Q: What surface of the target does the binder cover?

A: A mostly helical face of the bacterial 30S ribosomal protein S23, along with its N-terminal tip. All structures here are models, and every verdict on binding is a prediction drawn from the modelled interface, not a measurement.

Q: The target sequence is: MELTKTIYAITEKFPKNETFGLSSQIQRAMVSVPSNIAEGALRQYKKEFLQFLHLARGSLGEVITQLEVAKELKYIDEETTISIGNKLEELMKMINGTIASLRKNHDLR
The starting nanobody, numbered sequentially along its chain, is: QVQLVESGGGLVQAGGSLRLSCAASGSISNAIVEGWYRQAPGKQRELVAAIYFQLLNYYADSVKGRFTLSRDNAKNTVYLQMNSLKPEDTAVYYCNVNDGLDYWGQGTQVTVSS

Structure prediction before any mutation:
């Protein structure tokens, strides 16, 4: 399942008073993750890719935090929170690993 | 090393569909980027769609809602389903995989006639 679609499906079930609140904030943060990776991948130099990977990581941290808020507010159940949380942590580890690998290449332009 | 083979290009009328395939000779289960670029004659190569970390899909605005990426892990293959094709989609489409090293296919021609 595509991760962004999963986040939209979860957040669209939040109470209607969150449509322009927590739902919208999580959705914007989630869309920013692949958008920043795509922007970095279009760049010529690896150090620019690093900058966009850091931005993507920040947006992913925002999604993780906001989903925890949604869980505390009982908008999503614990099983759903664990399932999506595991996928988000997997992505975080992959982004961190890529950042670390690119930083070891001191020959970046 | 990974070798990439694209297939599925061809000639199609506007409004039609094609499915591009990119088969990899090695494992792409650890890929950072798997995607499709296209290049029309005299134009710069542009990103069309990508899967990042096998979890996140990205689509260029010009193809959103018309193109869909998918993977078949058993076949080590990435697909680009292209629907509602327009003459502006005419280009050579290149498969790209990055797993720390950057790999490109040879390209497959897509021609959309009006």
């Amino acid at each position: 399942m595509e991760l962004t679609k999963t986040i939209y499906a979860i957040t669209e079930k939040f109470p209607k008073n969150e449509t322009f609140g927590l739902s919208s904030q999580i959705q914007r943060a989630m869309v920013s993750v692949p958008s920043n990776i795509a922007e970095g991948a279009l760049r010529q130099y690896k150090k620019e890719f690093l900058q966009f990977l850091h931005l993507a990581r920040g947006s992913l941290g925002e999604v993780i935090t906001q989903l925890e808020v949604a869980k505390e507010l009982k908008y999503i159940d614990e099983e759903t929170t664990i399932s999506i949380g595991n996928k988000l942590e997997e992505l975080m580890k992959m982004i961190n690993g890529t950042i670390a690998s690119l930083r070891k290449n001191h020959d970046l332009r | 090393q990974v070798q990439l083979v694209e297939s599925g290009g061809g000639l199609v009328q506007a409004g039609g569909s094609l499915r591009l395939s990119c088969a990899a000779s090695g494992s792409i289960s650890n890929a950072i980027v798997e995607g499709w670029y296209r290049q029309a004659p005299g134009k710069q190569r542009e990103l069309v769609a990508a899967i990042y970390f096998q979890l996140l899909n990205y689509y260029a605005d010009s193809v959103k809602g018309r193109f869909t990426l998918s993977r078949d892990n058993a076949k080590n293959t990435v697909y680009l389903q292209m629907n509602s094709l327009k003459p502006e989609d005419t280009a050579v489409y290149y498969c790209n995989v990055n797993d720390g090293l950057d790999y490109w296919g040879q390209g497959t021609q897509v021609t959309v006639s009006s």

The starting design has no reliable pose, so its CDR3 residue D99 has no known partners. What would you expect D99Y to do to binding?

A: Probably weaken it. The mutant has no reliable pose either, so contacts offer no explanation.

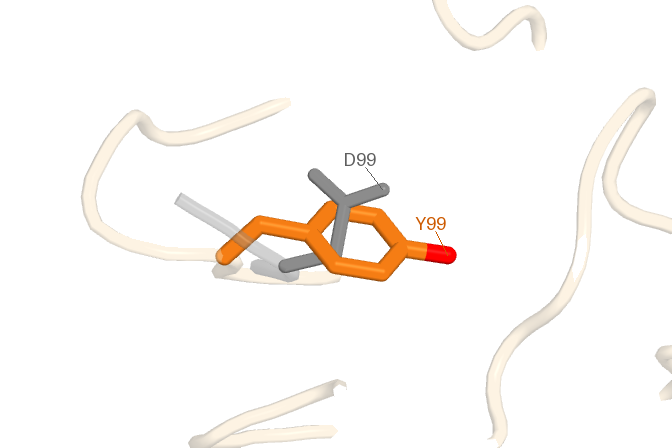
D99Y, with no target residue near enough to draw; close-ups show old side chains in gray, new ones in orange and target residues in blue. These views use one predicted model apiece and draw its polar contacts as dashes; the text follows the consensus of the predictions, so the two can differ.

Q: In CDR2, L55 and N57 also lack known partners. How does L55P+N57E affect affinity?

A: Predicted affinity decreases. The pose remains uncertain, and neither substitution can be singled out.

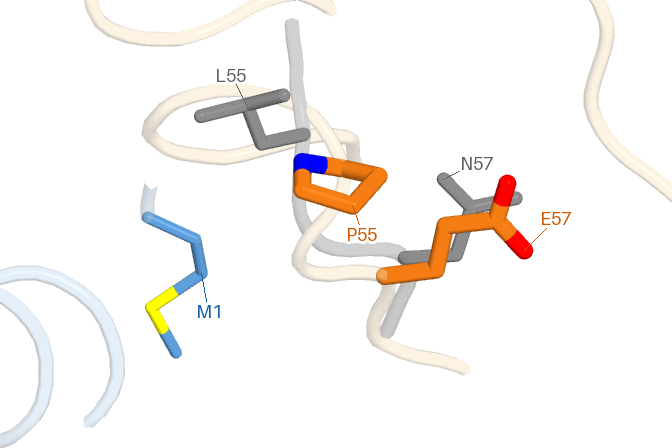
L55P+N57E near target M1, with the parent laid onto the mutant's pose.

Q: CDR3's N98 has no assignable contacts either. Is binding diminished in the N98K mutant?

A: No, it is predicted to be enhanced, and this mutant becomes the parent. A credible pose emerges, although K98 makes no consistent contact with the target, so the cause is unclear.

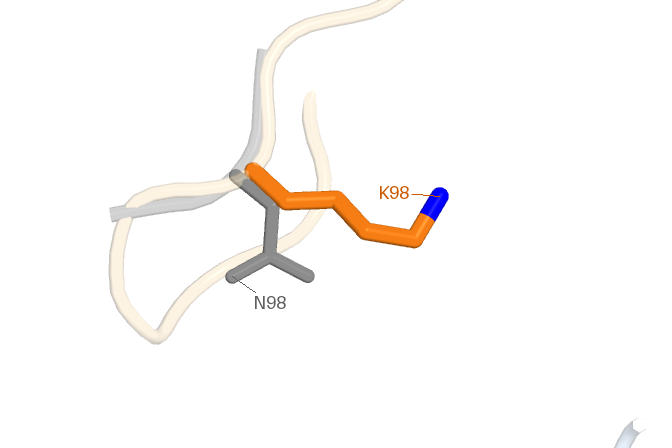
N98K, with no target residue near enough to draw.

Q: In CDR2, Y52 rests against target P34, I37 and A38, while L55 touches target L91 and forms a backbone-to-backbone hydrogen bond with target L3. Is binding better after Y52T+L55P?

A: No, it is predicted to be far worse, with no trustworthy pose. Proline lacks a backbone NH and may disturb the pairing with L3, while threonine may be too short for its patch. Either could be responsible.

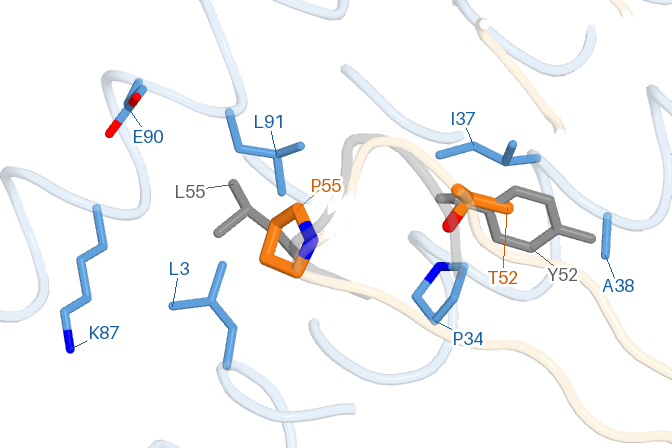
Y52T+L55P amid target L3, P34, I37, A38 and L91.

Q: CDR2's L56 nestles among target L3, V33, P34 and L91. Would ordering L56I give me a better binder?

A: No, a much worse one by prediction, and the pose dissolves. Isoleucine is just as large and hydrophobic but branches nearer the backbone, which suggests that shape matters here.

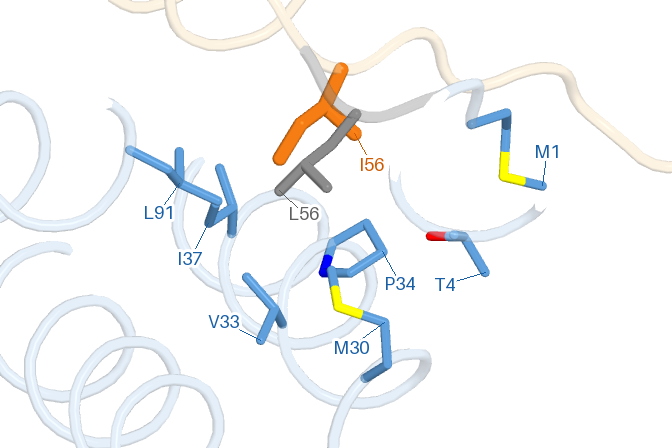
L56I beside target V33, P34 and L91.

Q: What would you expect from L56M, replacing that same leucine?

A: Probably much weaker binding, again without a dependable pose. Flexible, unbranched methionine apparently cannot reproduce the fit of leucine's forked tip.

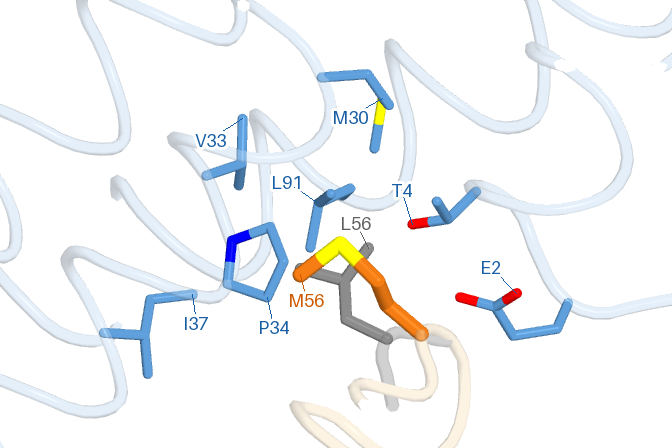
L56M beside target V33, P34 and L91.

Q: G100 in CDR3 has no lasting contact with the target. Evaluate the effect of G100L on affinity.

A: Predicted affinity increases, making this the parent. L100 lies against target S101 and L102. Binder I32 also gains contact with target F49 and T98, and binder K98 with F49. Leucine supplies nonpolar surface where glycine has no side chain, and may steady the loop too.

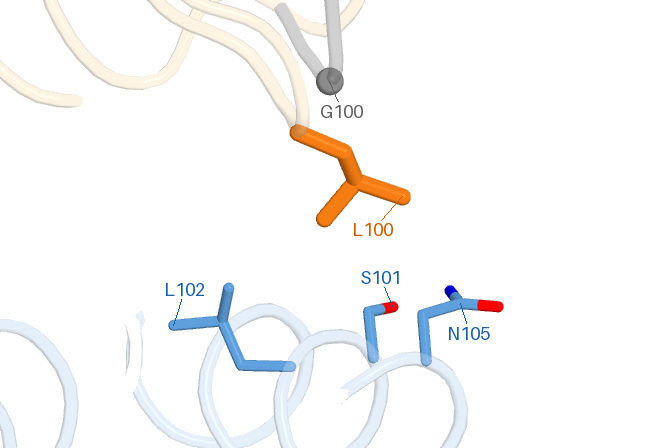
G100L facing target S101, L102 and N105.

Q: CDR1's I32 now touches target F49 and T98, and L56 touches target L3, V33 and P34. Does I32F+L56Q diminish binding?

A: Yes, severely in the prediction, leaving no reliable pose. Glutamine puts a polar amide into a nonpolar site that already seems selective. The effect of I32F cannot be separated from that.

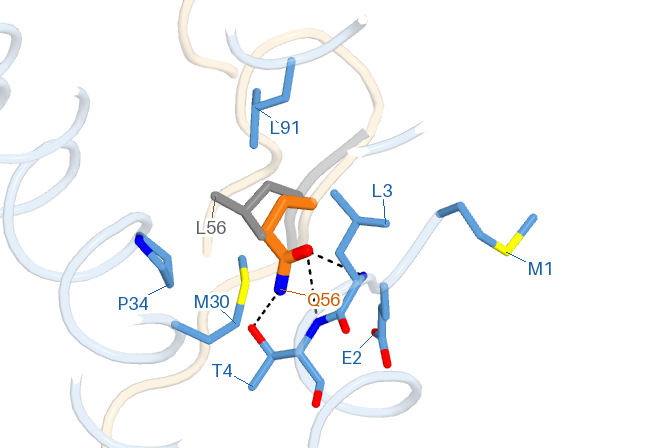
The L56Q substitution of I32F+L56Q, near target L3, P34 and L91.

Q: Binder K98 leans on target F49. Is binding better after K98D?

A: No, it is predicted to be worse, even though D98 forms a salt bridge with target K46. Lysine's long chain may suit the neighborhood of F49 better than short aspartate or asparagine, and an exposed salt bridge often pays little.

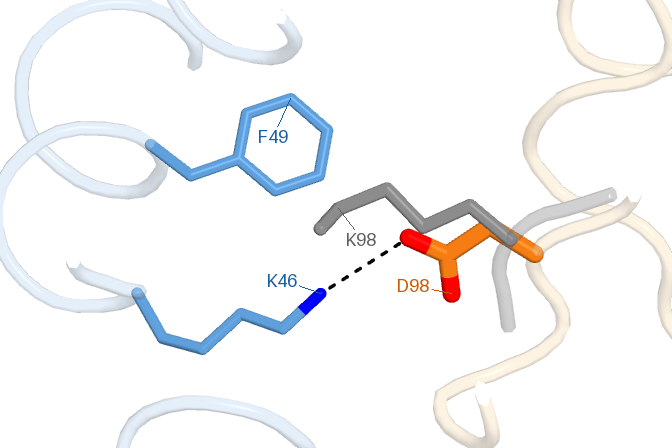
K98D with target K46 and F49.

Q: The binder's V33, in CDR1, only grazes target A41. Would V33L be a better binder to order?

A: No, it is expected to be worse. Leucine still only grazes A41, so the extra bulk adds no packing. The contacts do not account for the decline.

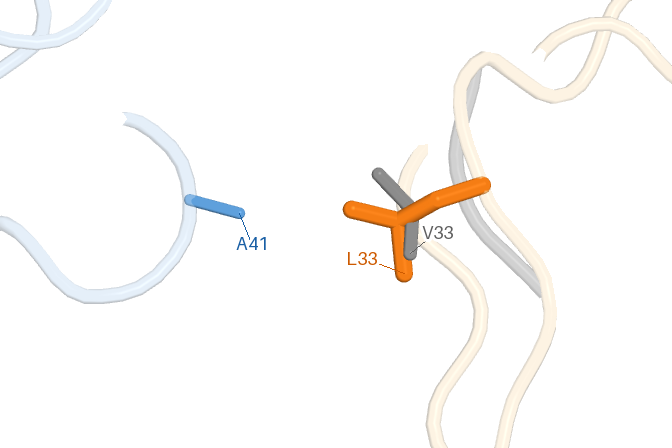
V33L near target A41.

Q: Y52 still covers target P34, I37 and A38. What would you expect Y52R to do?

A: Probably weaken binding greatly. No convincing pose remains, plausibly because arginine brings a charge onto a nonpolar patch.

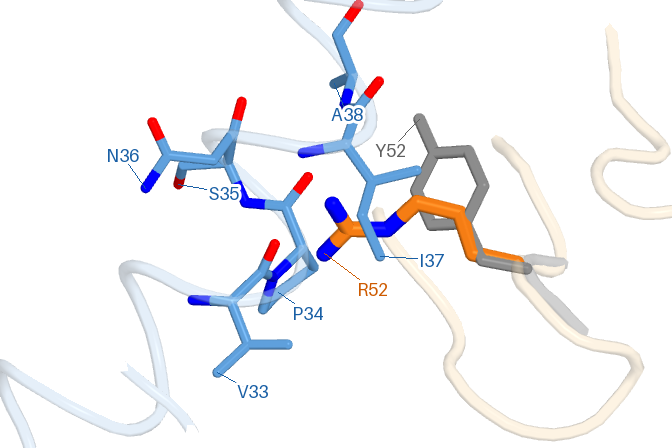
Y52R near target P34, I37 and A38, with the mutant laid onto the parent's pose.

Q: With Y52 on that patch and L56 against target L3, V33 and P34, how does Y52W+L56F affect affinity?

A: Predicted affinity falls sharply, and the pose becomes unreliable. Both side chains grow, so crowding is plausible, but it cannot be pinned on either.

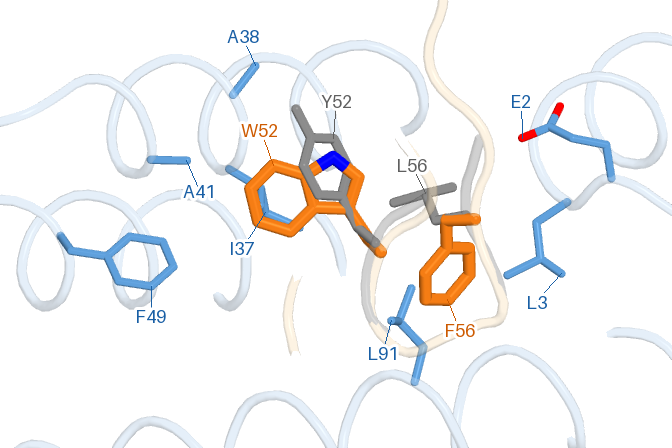
Y52W+L56F near target L3, I37, A38 and L91, with the mutant laid onto the parent's pose.

Q: CDR1's I28 makes no persistent contact with the target. Is binding diminished by I28T?

A: No, predicted binding is about the same, and the parent stays. T28 also remains clear of the target, which probably explains the tolerance.

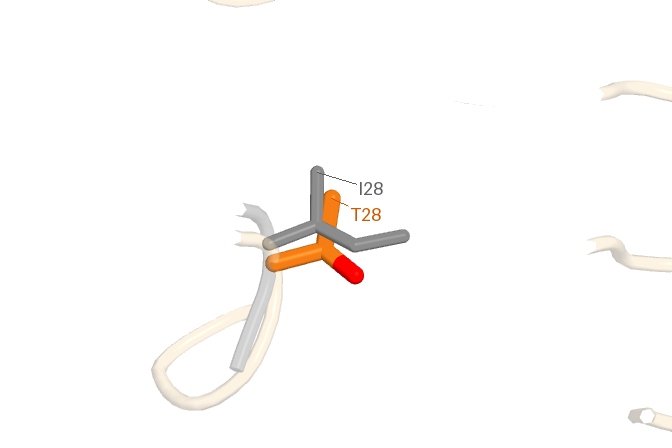
I28T, with no target residue near enough to draw.

Q: F53 in CDR2 sits among target I37, L91, M94, I95 and T98, with L56 nearby on target L3, V33 and P34. Is binding better after F53L+L56F?

A: No, it is computed to be far worse, with no secure pose. Leucine may underfill the ring's site while phenylalanine overfills leucine's. F53L is not tested alone, so its share is unknown.

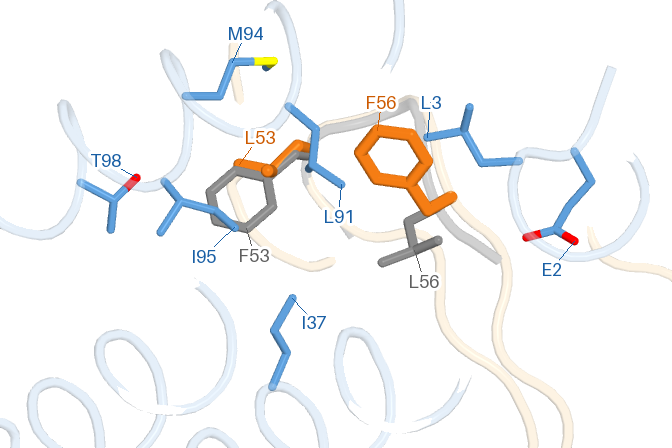
F53L+L56F among target L3, I37, L91, M94, I95 and T98, with the mutant laid onto the parent's pose.

Q: Y52 contacts target P34, I37 and A38, while the binder's L101 in CDR3 has no regular partner. Would ordering Y52L+L101V give me a better binder?

A: Yes, a far better one by prediction, and it becomes the parent. L52 keeps P34 and I37, while V101 makes no stable contact. Binder framework residue L47 now meets target L42, and binder L55 packs against target L3 and regains their backbone hydrogen bond. A compact hydrophobic residue at 52 may let CDR2 settle more closely, though L101V could contribute indirectly.

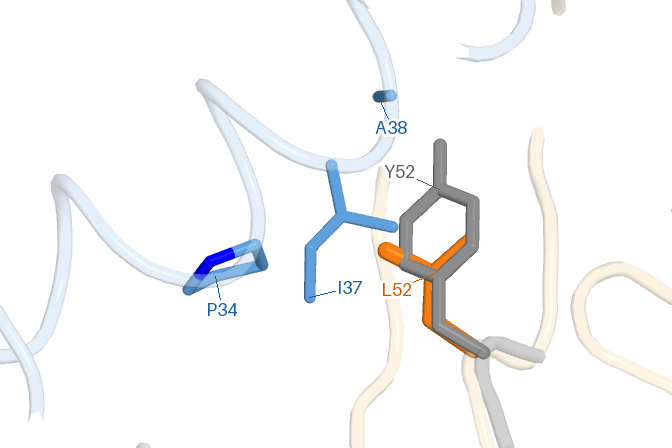
The Y52L substitution of Y52L+L101V, beside target P34, I37 and A38.

Q: N57 touches target E2 and hydrogen-bonds with it through backbone, and L100 lies on target S101 and L102. What would you expect N57P+L100R to do?

A: Probably weaken binding greatly, so the parent stays. P57 still touches E2 but lacks the hydrogen bond, and R100 only brushes target S101 and N105. Binder L47 loses target L42, and binder L55 loses both its packing and its hydrogen bond with target L3. Proline may distort CDR2, and arginine may replace leucine's packing poorly, but the two effects are entangled.

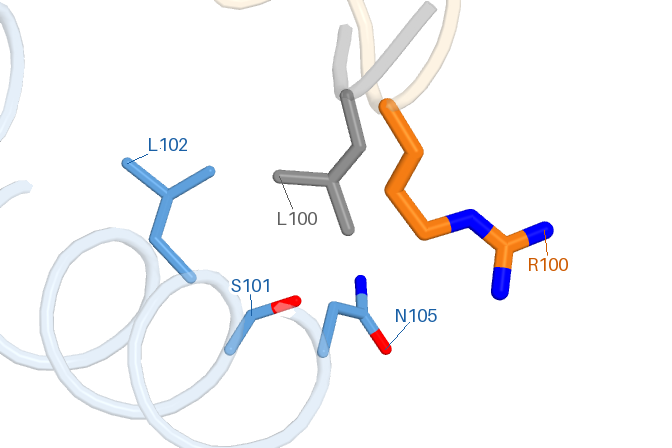
The L100R substitution of N57P+L100R, facing target S101, L102 and N105.

Q: Which design comes out best overall?

A: The one carrying Y52L+N98K+G100L+L101V, which has a confidently modelled interface and is predicted to bind far better than the start. Its sequence is: QVQLVESGGGLVQAGGSLRLSCAASGSISNAIVEGWYRQAPGKQRELVAAILFQLLNYYADSVKGRFTLSRDNAKNTVYLQMNSLKPEDTAVYYCNVKDLVDYWGQGTQVTVSS

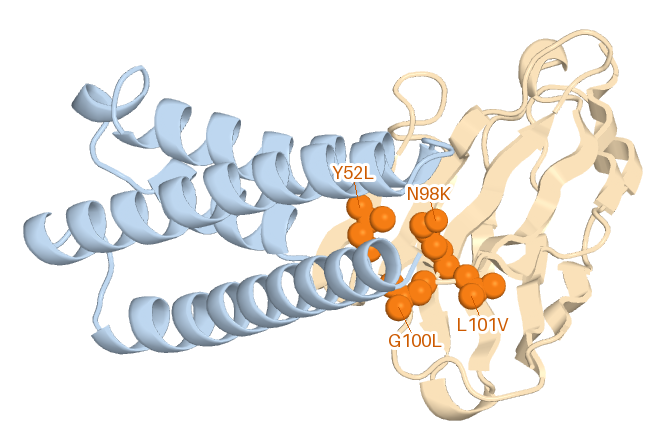
The final complex, with the target pale blue, the binder pale orange and side chains that differ from the start as orange spheres.

Q: What does this target want from a binder?

A: The predictions favor closely fitted hydrophobic side chains, centered on CDR2. Binder F53 occupies the site formed by target I37, L53, L91, M94, I95 and T98. Beside it, L52 covers target P34 and I37, and L56 meets target L3, P34 and L91. Position 56 appears to need leucine specifically, since even isoleucine and methionine fare badly. Binder L55 and N57 hold the target's N-terminus through backbone hydrogen bonds with L3 and E2.

Around this core, binder Y58 rests on target S35 and A38, and framework Y37 and L47 cover target L42, though none of these is tested by substitution. Binder I32 and the long side chain of K98 meet target F49, and leucine at 100 extends the interface to target S101 and L102.

The predictions argue against arginine at binder position 52, aspartate at 98, leucine at 33 and, without a pose to explain it, tyrosine at 99. Prolines at 55 or 57, arginine at 100 and larger rings at 52 or 56 also look best avoided, although that evidence comes only from double mutants.